# Side-chain replacements in a nanobody against a DUF4440 protein

The target is a DUF4440 domain-containing protein from Rhodobacterales.

Target sequence: MTTEDTLWATEELFWTQGADSARAMTAKGAVFVFPYPVGILQGDRIWREDLVAQRWRSVEFSERCDSRERNIAVLAYRASALREGEPGYEAYCTSSYLNDDGTWLRIMHQQTPLTGSHPS

Starting nanobody, numbered sequentially along the chain: QVQLVESGGGLVQAGGSLRLSCAASGSISIILIMGWYRQAPGKQREVVATSTYLGRTKYADSVKGRFTISRDNDKNTVDLQMNNLKPEDTADYYCRAEVLLPGKPLKAYWGQGTQVTVSS

This is the structural model for those sequences.
Amino acid sequence: MTTEDTLWATEELFWTQGADSARAMTAKGAVFVFPYPVGILQGDRIWREDLVAQRWRSVEFSERCDSRERNIAVLAYRASALREGEPGYEAYCTSSYLNDDGTWLRIMHQQTPLTGSHPS
Amino acid sequence: QVQLVESGGGLVQAGGSLRLSCAASGSISIILIMGWYRQAPGKQREVVATSTYLGRTKYADSVKGRFTISRDNDKNTVDLQMNNLKPEDTADYYCRAEVLLPGKPLKAYWGQGTQVTVSS
Repeated sequence: MTTEDTLWATEELFWTQGADSARAMTAKGAVFVFPYPVGILQGDRIWREDLVAQRWRSVEFSERCDSRERNIAVLAYRASALREGEPGYEAYCTSSYLNDDGTWLRIMHQQTPLTGSHPS
Repeated sequence: QVQLVESGGGLVQAGGSLRLSCAASGSISIILIMGWYRQAPGKQREVVATSTYLGRTKYADSVKGRFTISRDNDKNTVDLQMNNLKPEDTADYYCRAEVLLPGKPLKAYWGQGTQVTVSS
């Protein structure tokens, strides 16, 4: 089992499991960039109940790419996610992880929706 | 703490089948990855098959098509169905799990091992 396999498994759970497990694998000062209108969140604001209440029922990752430089690892992927009562969501995503004393923690996450055209 | 217990090893003739089982116990929040490794006499321990929490599996090339891993997240068990066994499959087989305990970093645990001997 490689470090990359562990991080990919962690990333899948990030989408589908409750906030407690995701928070446990995320650095306290992490920065997330979500599509408008949520925008940029840092630290405890990532885990606000109104933002984490919506759970994805399933996610599939394609076009996977990972890169590792010493104690930093970056995952990039296309996410296809579903949840009850909504159309499917497609996005190009990245997550960066830092190894701190043998423990990998997510320090950055960003989503860029593929279907971001709006009649606005 | 976490304890992994393997069962199902034994002696079998070439072409035969065995089913290994591993159960994880403890105050576990999530098991990220569970899988089977093996170590033949005089060789390095190698991965045989792994399964993520969401059911994504990987197999060593030498066992693809002959071995099937299956996982039960409710029981925290992982099984390895080994078909068409060959003498080169003779090894000690070890269960490994990457486990998230409440309030603890992700950590890997190993079982004590179960012997598989395939006679020609």

All structures and binding effects described here are computed, not measured.

## Phenylalanine in place of Leu32 and Leu106

Computed binding goes down sharply. In the starting design, Leu32 in CDR1 lies against target Thr6, Ala9, Thr10 and Leu13, and Leu106 in CDR3 against target Met25. The candidate has no reliably predicted binding position. A ring may crowd either site, but the two effects cannot be separated.

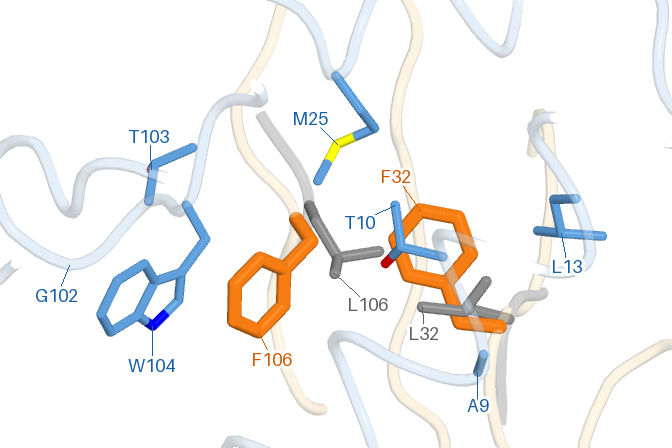
Phenylalanine in place of Leu32 and Leu106 near target Ala9, Leu13 and Met25, with old side chains gray, new ones orange and target residues blue. These views use one predicted model apiece and draw its polar contacts as dashes; only those that persist from model to model count as bonds in the text.

## Valine in place of Tyr53, tyrosine in place of Lys58

This candidate is far inferior by the score, and its placement is uncertain. It gives up two CDR2 features: a ring resting on target Leu13 and Gln17, and a positive charge paired with target Asp5. Either loss could matter.

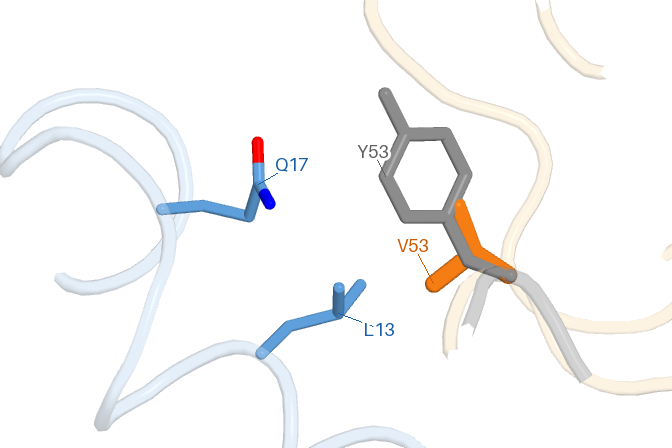
Valine in place of Tyr53, overlaid on the earlier complex beside target Leu13 and Gln17.

## Tyrosine in place of Ile33, lysine in place of Glu98, glutamine in place of Pro105

Together these send computed binding far down, leaving no dependable complex. Ile33 originally contacts target Met1 and Ala9, Glu98 hydrogen-bonds to target Thr6, and Pro105 grazes target Thr103. The added bulk and the lost hydrogen-bond acceptor are both plausible causes.

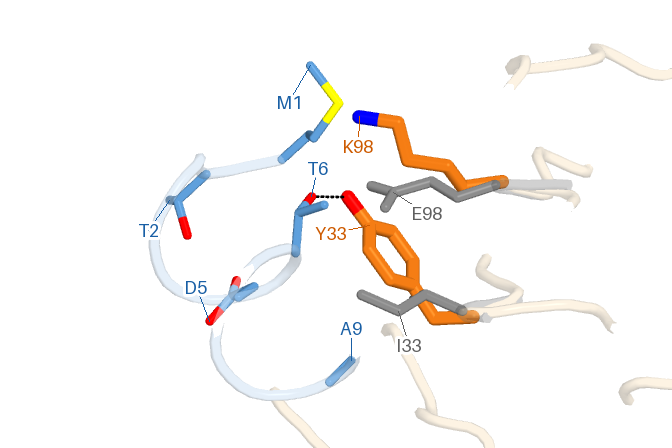
Tyrosine in place of Ile33 and lysine in place of Glu98, near target Met1, Thr6 and Ala9.

## Glutamine in place of Leu32, arginine in place of Lys58

By the score, this pair is much inferior. Glutamine puts a longer, polar side chain where leucine meets the target helix. Arginine keeps the charge that pairs with target Asp5 but changes its shape. The model is too uncertain to implicate either.

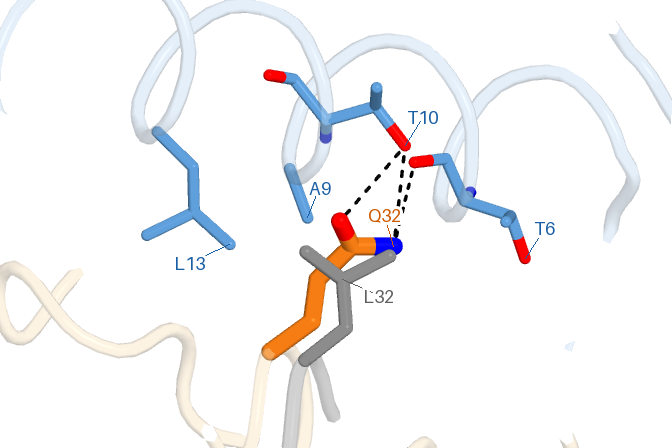
Glutamine in place of Leu32, beside target Thr6, Ala9, Thr10 and Leu13.

## Aspartate in place of Ser29, phenylalanine in place of Tyr53

Computed binding goes down, so the starting sequence remains the best design so far. Ser29 has no stable target contact, and phenylalanine keeps the ring that meets target Leu13 and Gln17. The new charge or missing hydroxyl may be responsible, but the new contacts are unresolved.

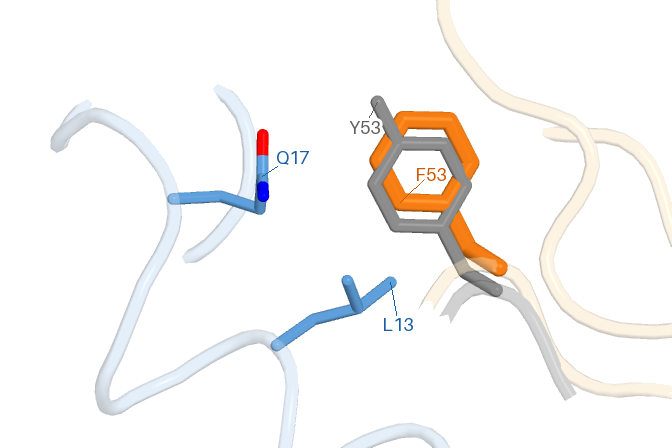
Phenylalanine in place of Tyr53, beside target Leu13 and Gln17.

## Asparagine in place of Leu32, tryptophan in place of Glu98, isoleucine in place of Val99

Computed binding goes up, and all three replacements are carried forward. Asn32 keeps contact with target Ala9 and Leu13 and adds a hydrogen bond to target Thr10, suggesting that a short amide suits this partly polar helix face. Trp98 lies against target Met1 and Thr6 without glutamate's hydrogen bond, while Ile99 makes no lasting contact.

Elsewhere, binder Pro105 settles onto target Thr103, and binder Lys58 loses its packing against target Asp5 but keeps the salt bridge. No single replacement can be credited.

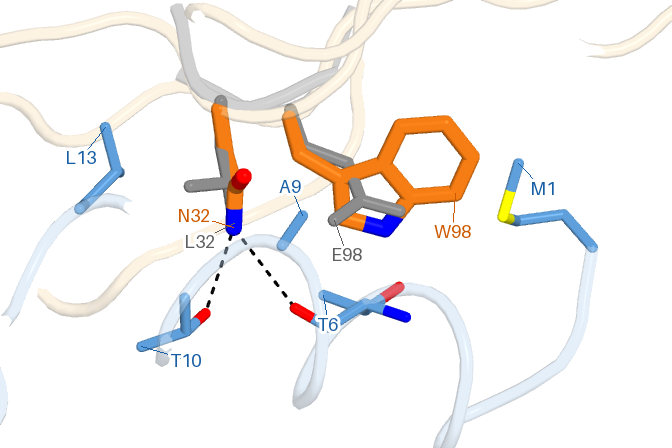
Asparagine in place of Leu32 and tryptophan in place of Glu98, near target Met1, Thr6 and Thr10.

## Phenylalanine in place of Leu100

This replacement is far superior by the score and joins the best design so far. Leu100 at this stage contacts only target Ala24, whereas Phe100 reaches target Leu13, Ser21 and Met25. The broad ring probably buries more of this largely nonpolar patch, which spans two helices.

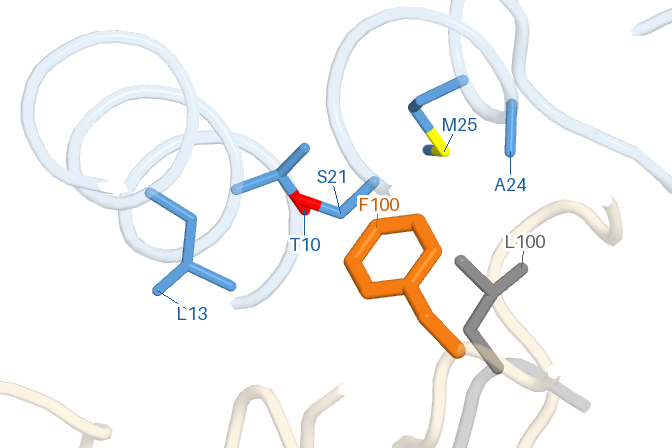
Phenylalanine in place of Leu100, among target Leu13, Ser21, Ala24 and Met25.

## Valine in place of Ile30, glycine in place of Thr52, isoleucine in place of Leu54

Computed binding goes down steeply. Val30 still meets target Leu13 and Gln17, and Ile54 adds a backbone hydrogen bond with target Glu12 and contact with target Phe61. However, Gly52 only brushes target Ala9, which threonine rested on. Binder Arg56 also loses its salt bridge to target Glu12, and binder Thr50 leaves target Met1. These losses appear to outweigh the gains.

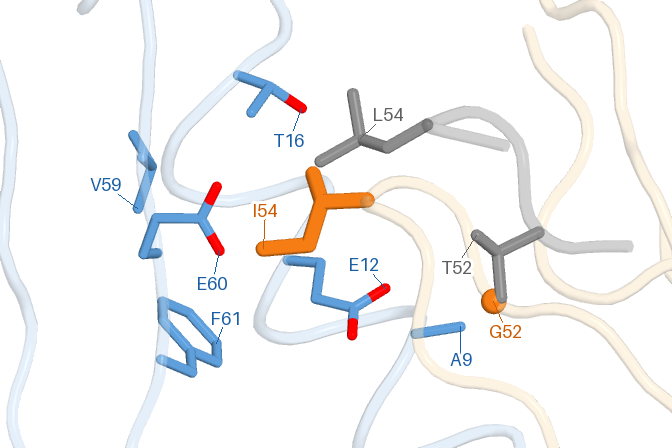
Isoleucine in place of Leu54 and glycine in place of Thr52, near target Ala9, Glu12 and Phe61.

## Asparagine in place of Tyr53

This replacement alone makes the design far inferior by the score, with no well-defined complex. A small amide presumably cannot cover target Leu13 and Gln17 as the tyrosine ring does.

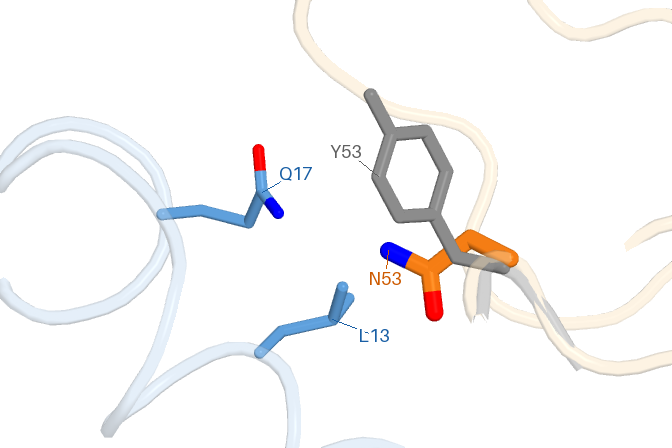
Asparagine in place of Tyr53, overlaid on the earlier complex beside target Leu13 and Gln17.

## Isoleucine in place of Tyr53, tyrosine in place of Lys58, valine in place of Gly103

Computed binding goes far down, and the nanobody cannot be placed reliably. The ring over target Leu13 and the charge facing target Asp5 both disappear, while valine adds bulk where glycine skims target Ala24. Any of these could contribute.

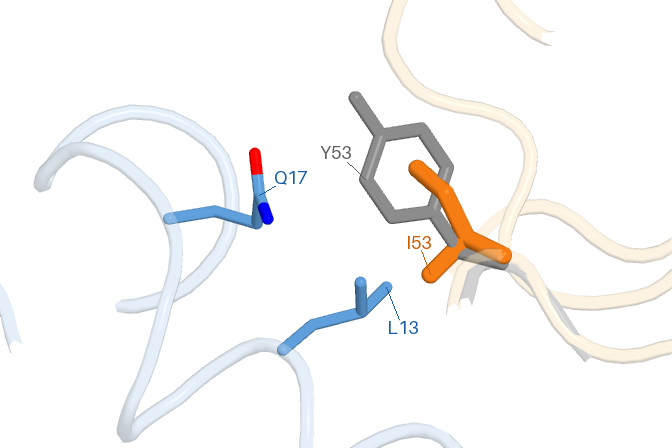
Isoleucine in place of Tyr53, overlaid on the earlier complex beside target Leu13 and Gln17.

## Aspartate in place of Ser29, tyrosine in place of Phe100, valine in place of Leu106

The result is much inferior by the score, and its geometry is uncertain. Aspartate may repel target Asp20, which Ser29 lightly touches. Tyrosine brings a hydroxyl to a mostly nonpolar patch, and valine may be too short to reach target Met25.

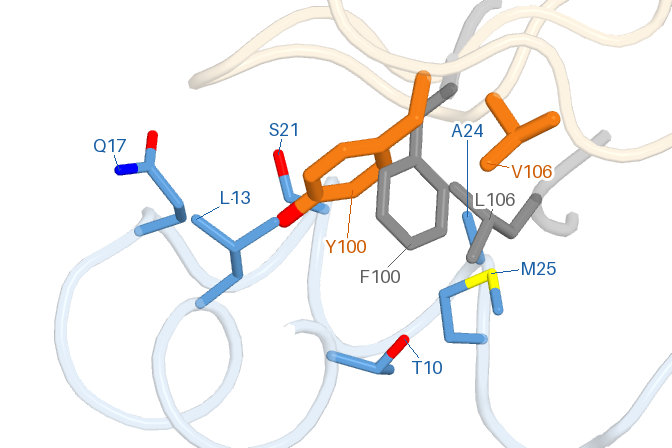
Tyrosine in place of Phe100 and valine in place of Leu106, near target Leu13, Ser21 and Met25.

## Phenylalanine in place of Leu54, isoleucine in place of Phe100

Computed binding goes down by a wide margin, and no trustworthy arrangement emerges. Branched isoleucine may not span target Leu13 and Met25 as the flat ring does, or Phe54 may crowd target Glu12.

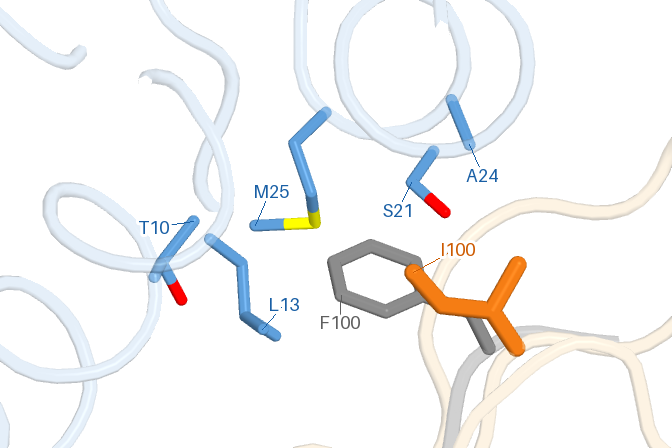
Isoleucine in place of Phe100, near target Leu13, Ser21 and Met25.

## Tryptophan in place of Phe100, asparagine in place of Gly103, valine in place of Pro105

This combination is inferior by the score. Trp100 keeps target Met25 but trades target Leu13 and Ser21 for target Thr10, Thr103 and Leu105. Binder Asn103 has no stable partner, and binder Val105 holds target Thr103 more loosely than proline did. Binder Asn32 and Thr52 both lose contact with target Ala9, so the larger ring may be shifting the interface.

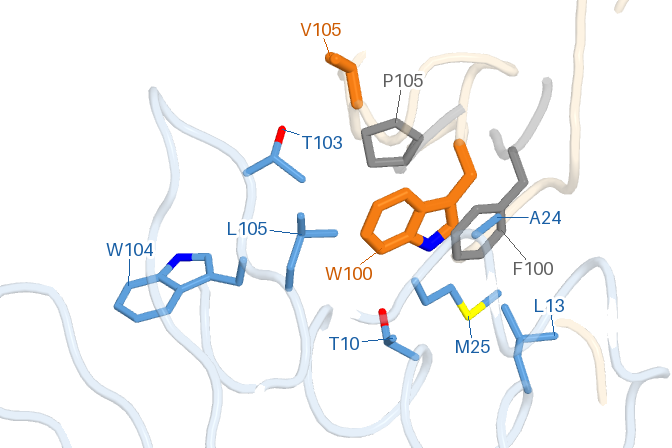
Tryptophan in place of Phe100 and valine in place of Pro105, near target Thr10, Met25 and Thr103.

## Serine in place of Leu54

Computed binding is essentially unchanged, and the candidate is set aside. Serine hydrogen-bonds to target Glu12, where leucine simply rested. That gain may be offset by lost contacts, including binder Thr52 against target Ala9 and a hydrogen bond from binder Arg56 to the backbone of target Val59.

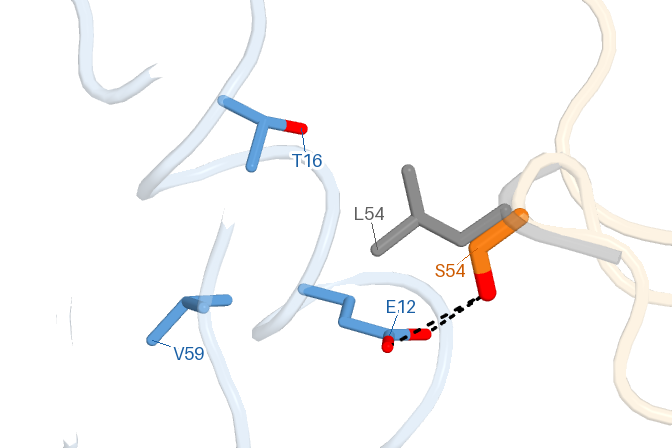
Serine in place of Leu54, near target Glu12, Thr16 and Val59.

## Proline in place of Ser29, phenylalanine in place of Leu54, tyrosine in place of Phe100

This candidate proves far inferior by the score and lacks a convincing binding position. Proline may constrain CDR1 near target Asp20, Phe54 adds bulk by target Glu12, and Tyr100 adds polarity near target Leu13 and Met25. Their separate effects are unknown.

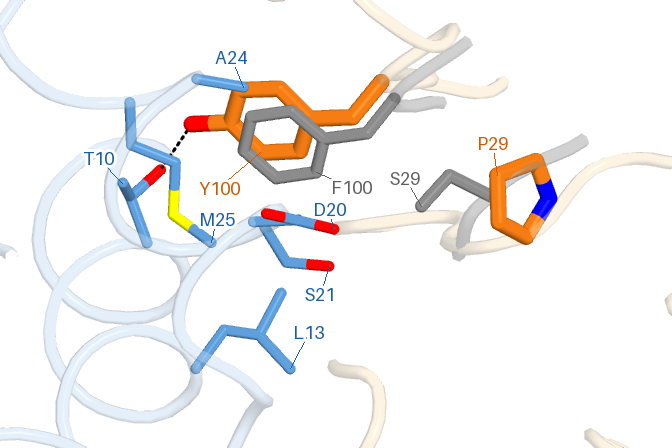
Tyrosine in place of Phe100 and proline in place of Ser29, near target Leu13, Asp20 and Met25.

## Leucine in place of Ile30, tyrosine in place of Asn32, valine in place of Tyr53

Computed binding goes down heavily, with the new contacts undetermined. All three original side chains touch target Leu13, and Asn32 also hydrogen-bonds to target Thr10. Reshaping them together probably spoils the fit around that helix.

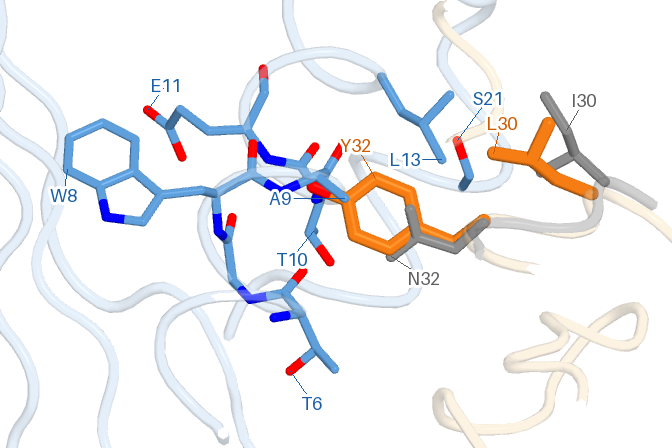
Tyrosine in place of Asn32 and leucine in place of Ile30, overlaid on the earlier complex near target Ala9, Thr10 and Leu13.

## Serine in place of Leu54, glutamate in place of Trp98

With this pair, computed binding goes up, and both replacements are kept. Ser54 hydrogen-bonds to target Glu12, and the restored Glu98 exchanges tryptophan's contact with target Met1 for a hydrogen bond to target Thr6. Binder Asn32 gains a hydrogen bond to the backbone of target Thr10, and binder Phe100 extends to target Ala24.

Because Ser54 alone is neutral, the gain points to Glu98, at least alongside serine. A hydrogen-bond acceptor seems to suit the target's threonine better than a large ring does.

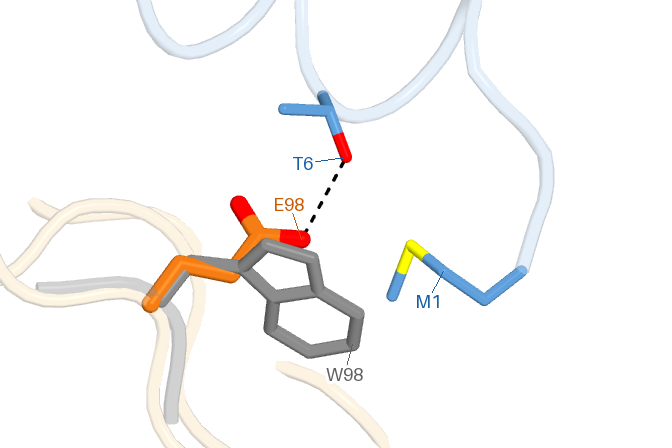
Glutamate in place of Trp98, beside target Met1 and Thr6.

## Serine in place of Thr50

The candidate is about level by the score and is not adopted. Serine keeps the contact with target Met1, whose backbone gains a hydrogen bond from binder Tyr37. Threonine's methyl group appears dispensable.

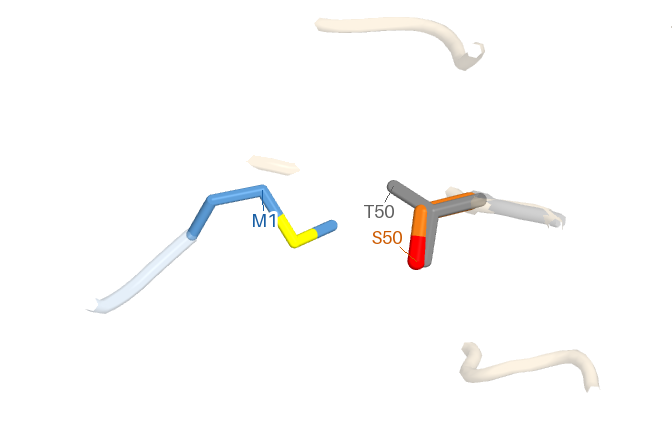
Serine in place of Thr50, beside target Met1.

## Phenylalanine in place of Arg96

Computed binding holds steady, so arginine stays. Phe96 rests against target Met1, which arginine scarcely reaches, but binder Thr50 loses its own contact there. The two changes may cancel.

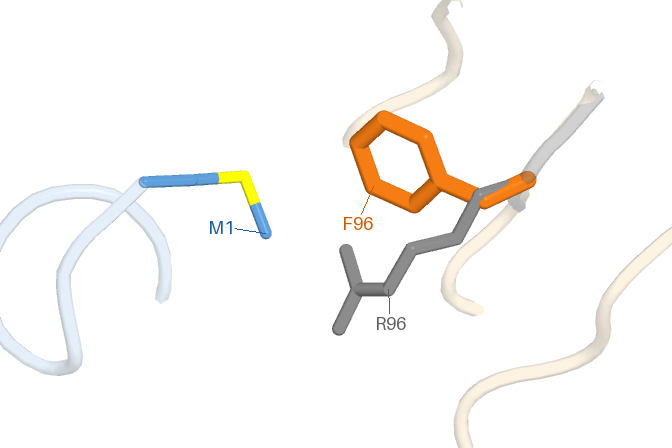
Phenylalanine in place of Arg96, beside target Met1.

## The resulting design and the target's preferences

The best design overall has asparagine in place of Leu32, serine in place of Leu54, isoleucine in place of Val99 and phenylalanine in place of Leu100. It is far superior to the start by the score, and its interface is predicted with confidence.

Final sequence: QVQLVESGGGLVQAGGSLRLSCAASGSISIINIMGWYRQAPGKQREVVATSTYSGRTKYADSVKGRFTISRDNDKNTVDLQMNNLKPEDTADYYCRAEIFLPGKPLKAYWGQGTQVTVSS

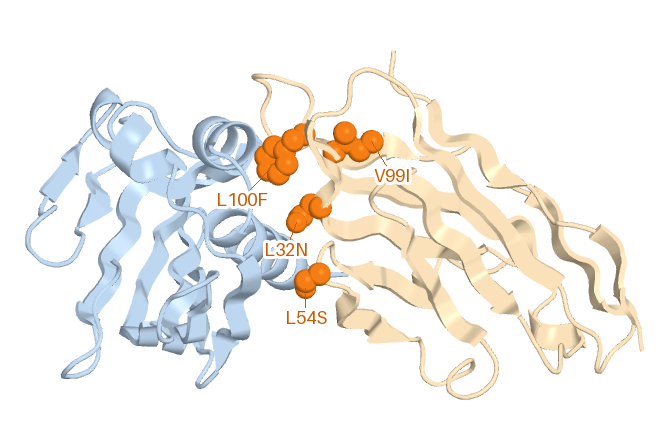
The final complex, with the target pale blue, the binder pale orange and side chains that differ from the start as orange spheres.

The predictions favor aromatic cover around target Leu13. The clearest evidence is for binder Phe100, which also reaches target Ser21, Ala24 and Met25, and binder Tyr53, which also meets target Gln17. Binder Ile30, Ile33, Pro105 and Leu106 supply further nonpolar contact.

Along the target's first helix, the favored design uses matched polar groups: binder Asn32 at target Thr10, binder Glu98 at target Thr6, and binder Lys58 and Arg56 opposite target Asp5 and Glu12, respectively. Of these, only Glu98 is supported by a comparison that isolates it. Binder positions 50 and 54 tolerate serine, and position 96 tolerates phenylalanine.

The predictions disfavor a small amide at binder position 53. With less certainty, because the replacements come in combinations, they also disfavor other departures from Tyr53, Lys58 or Phe100, rings at positions 32, 33 and 54, and glycine at position 52.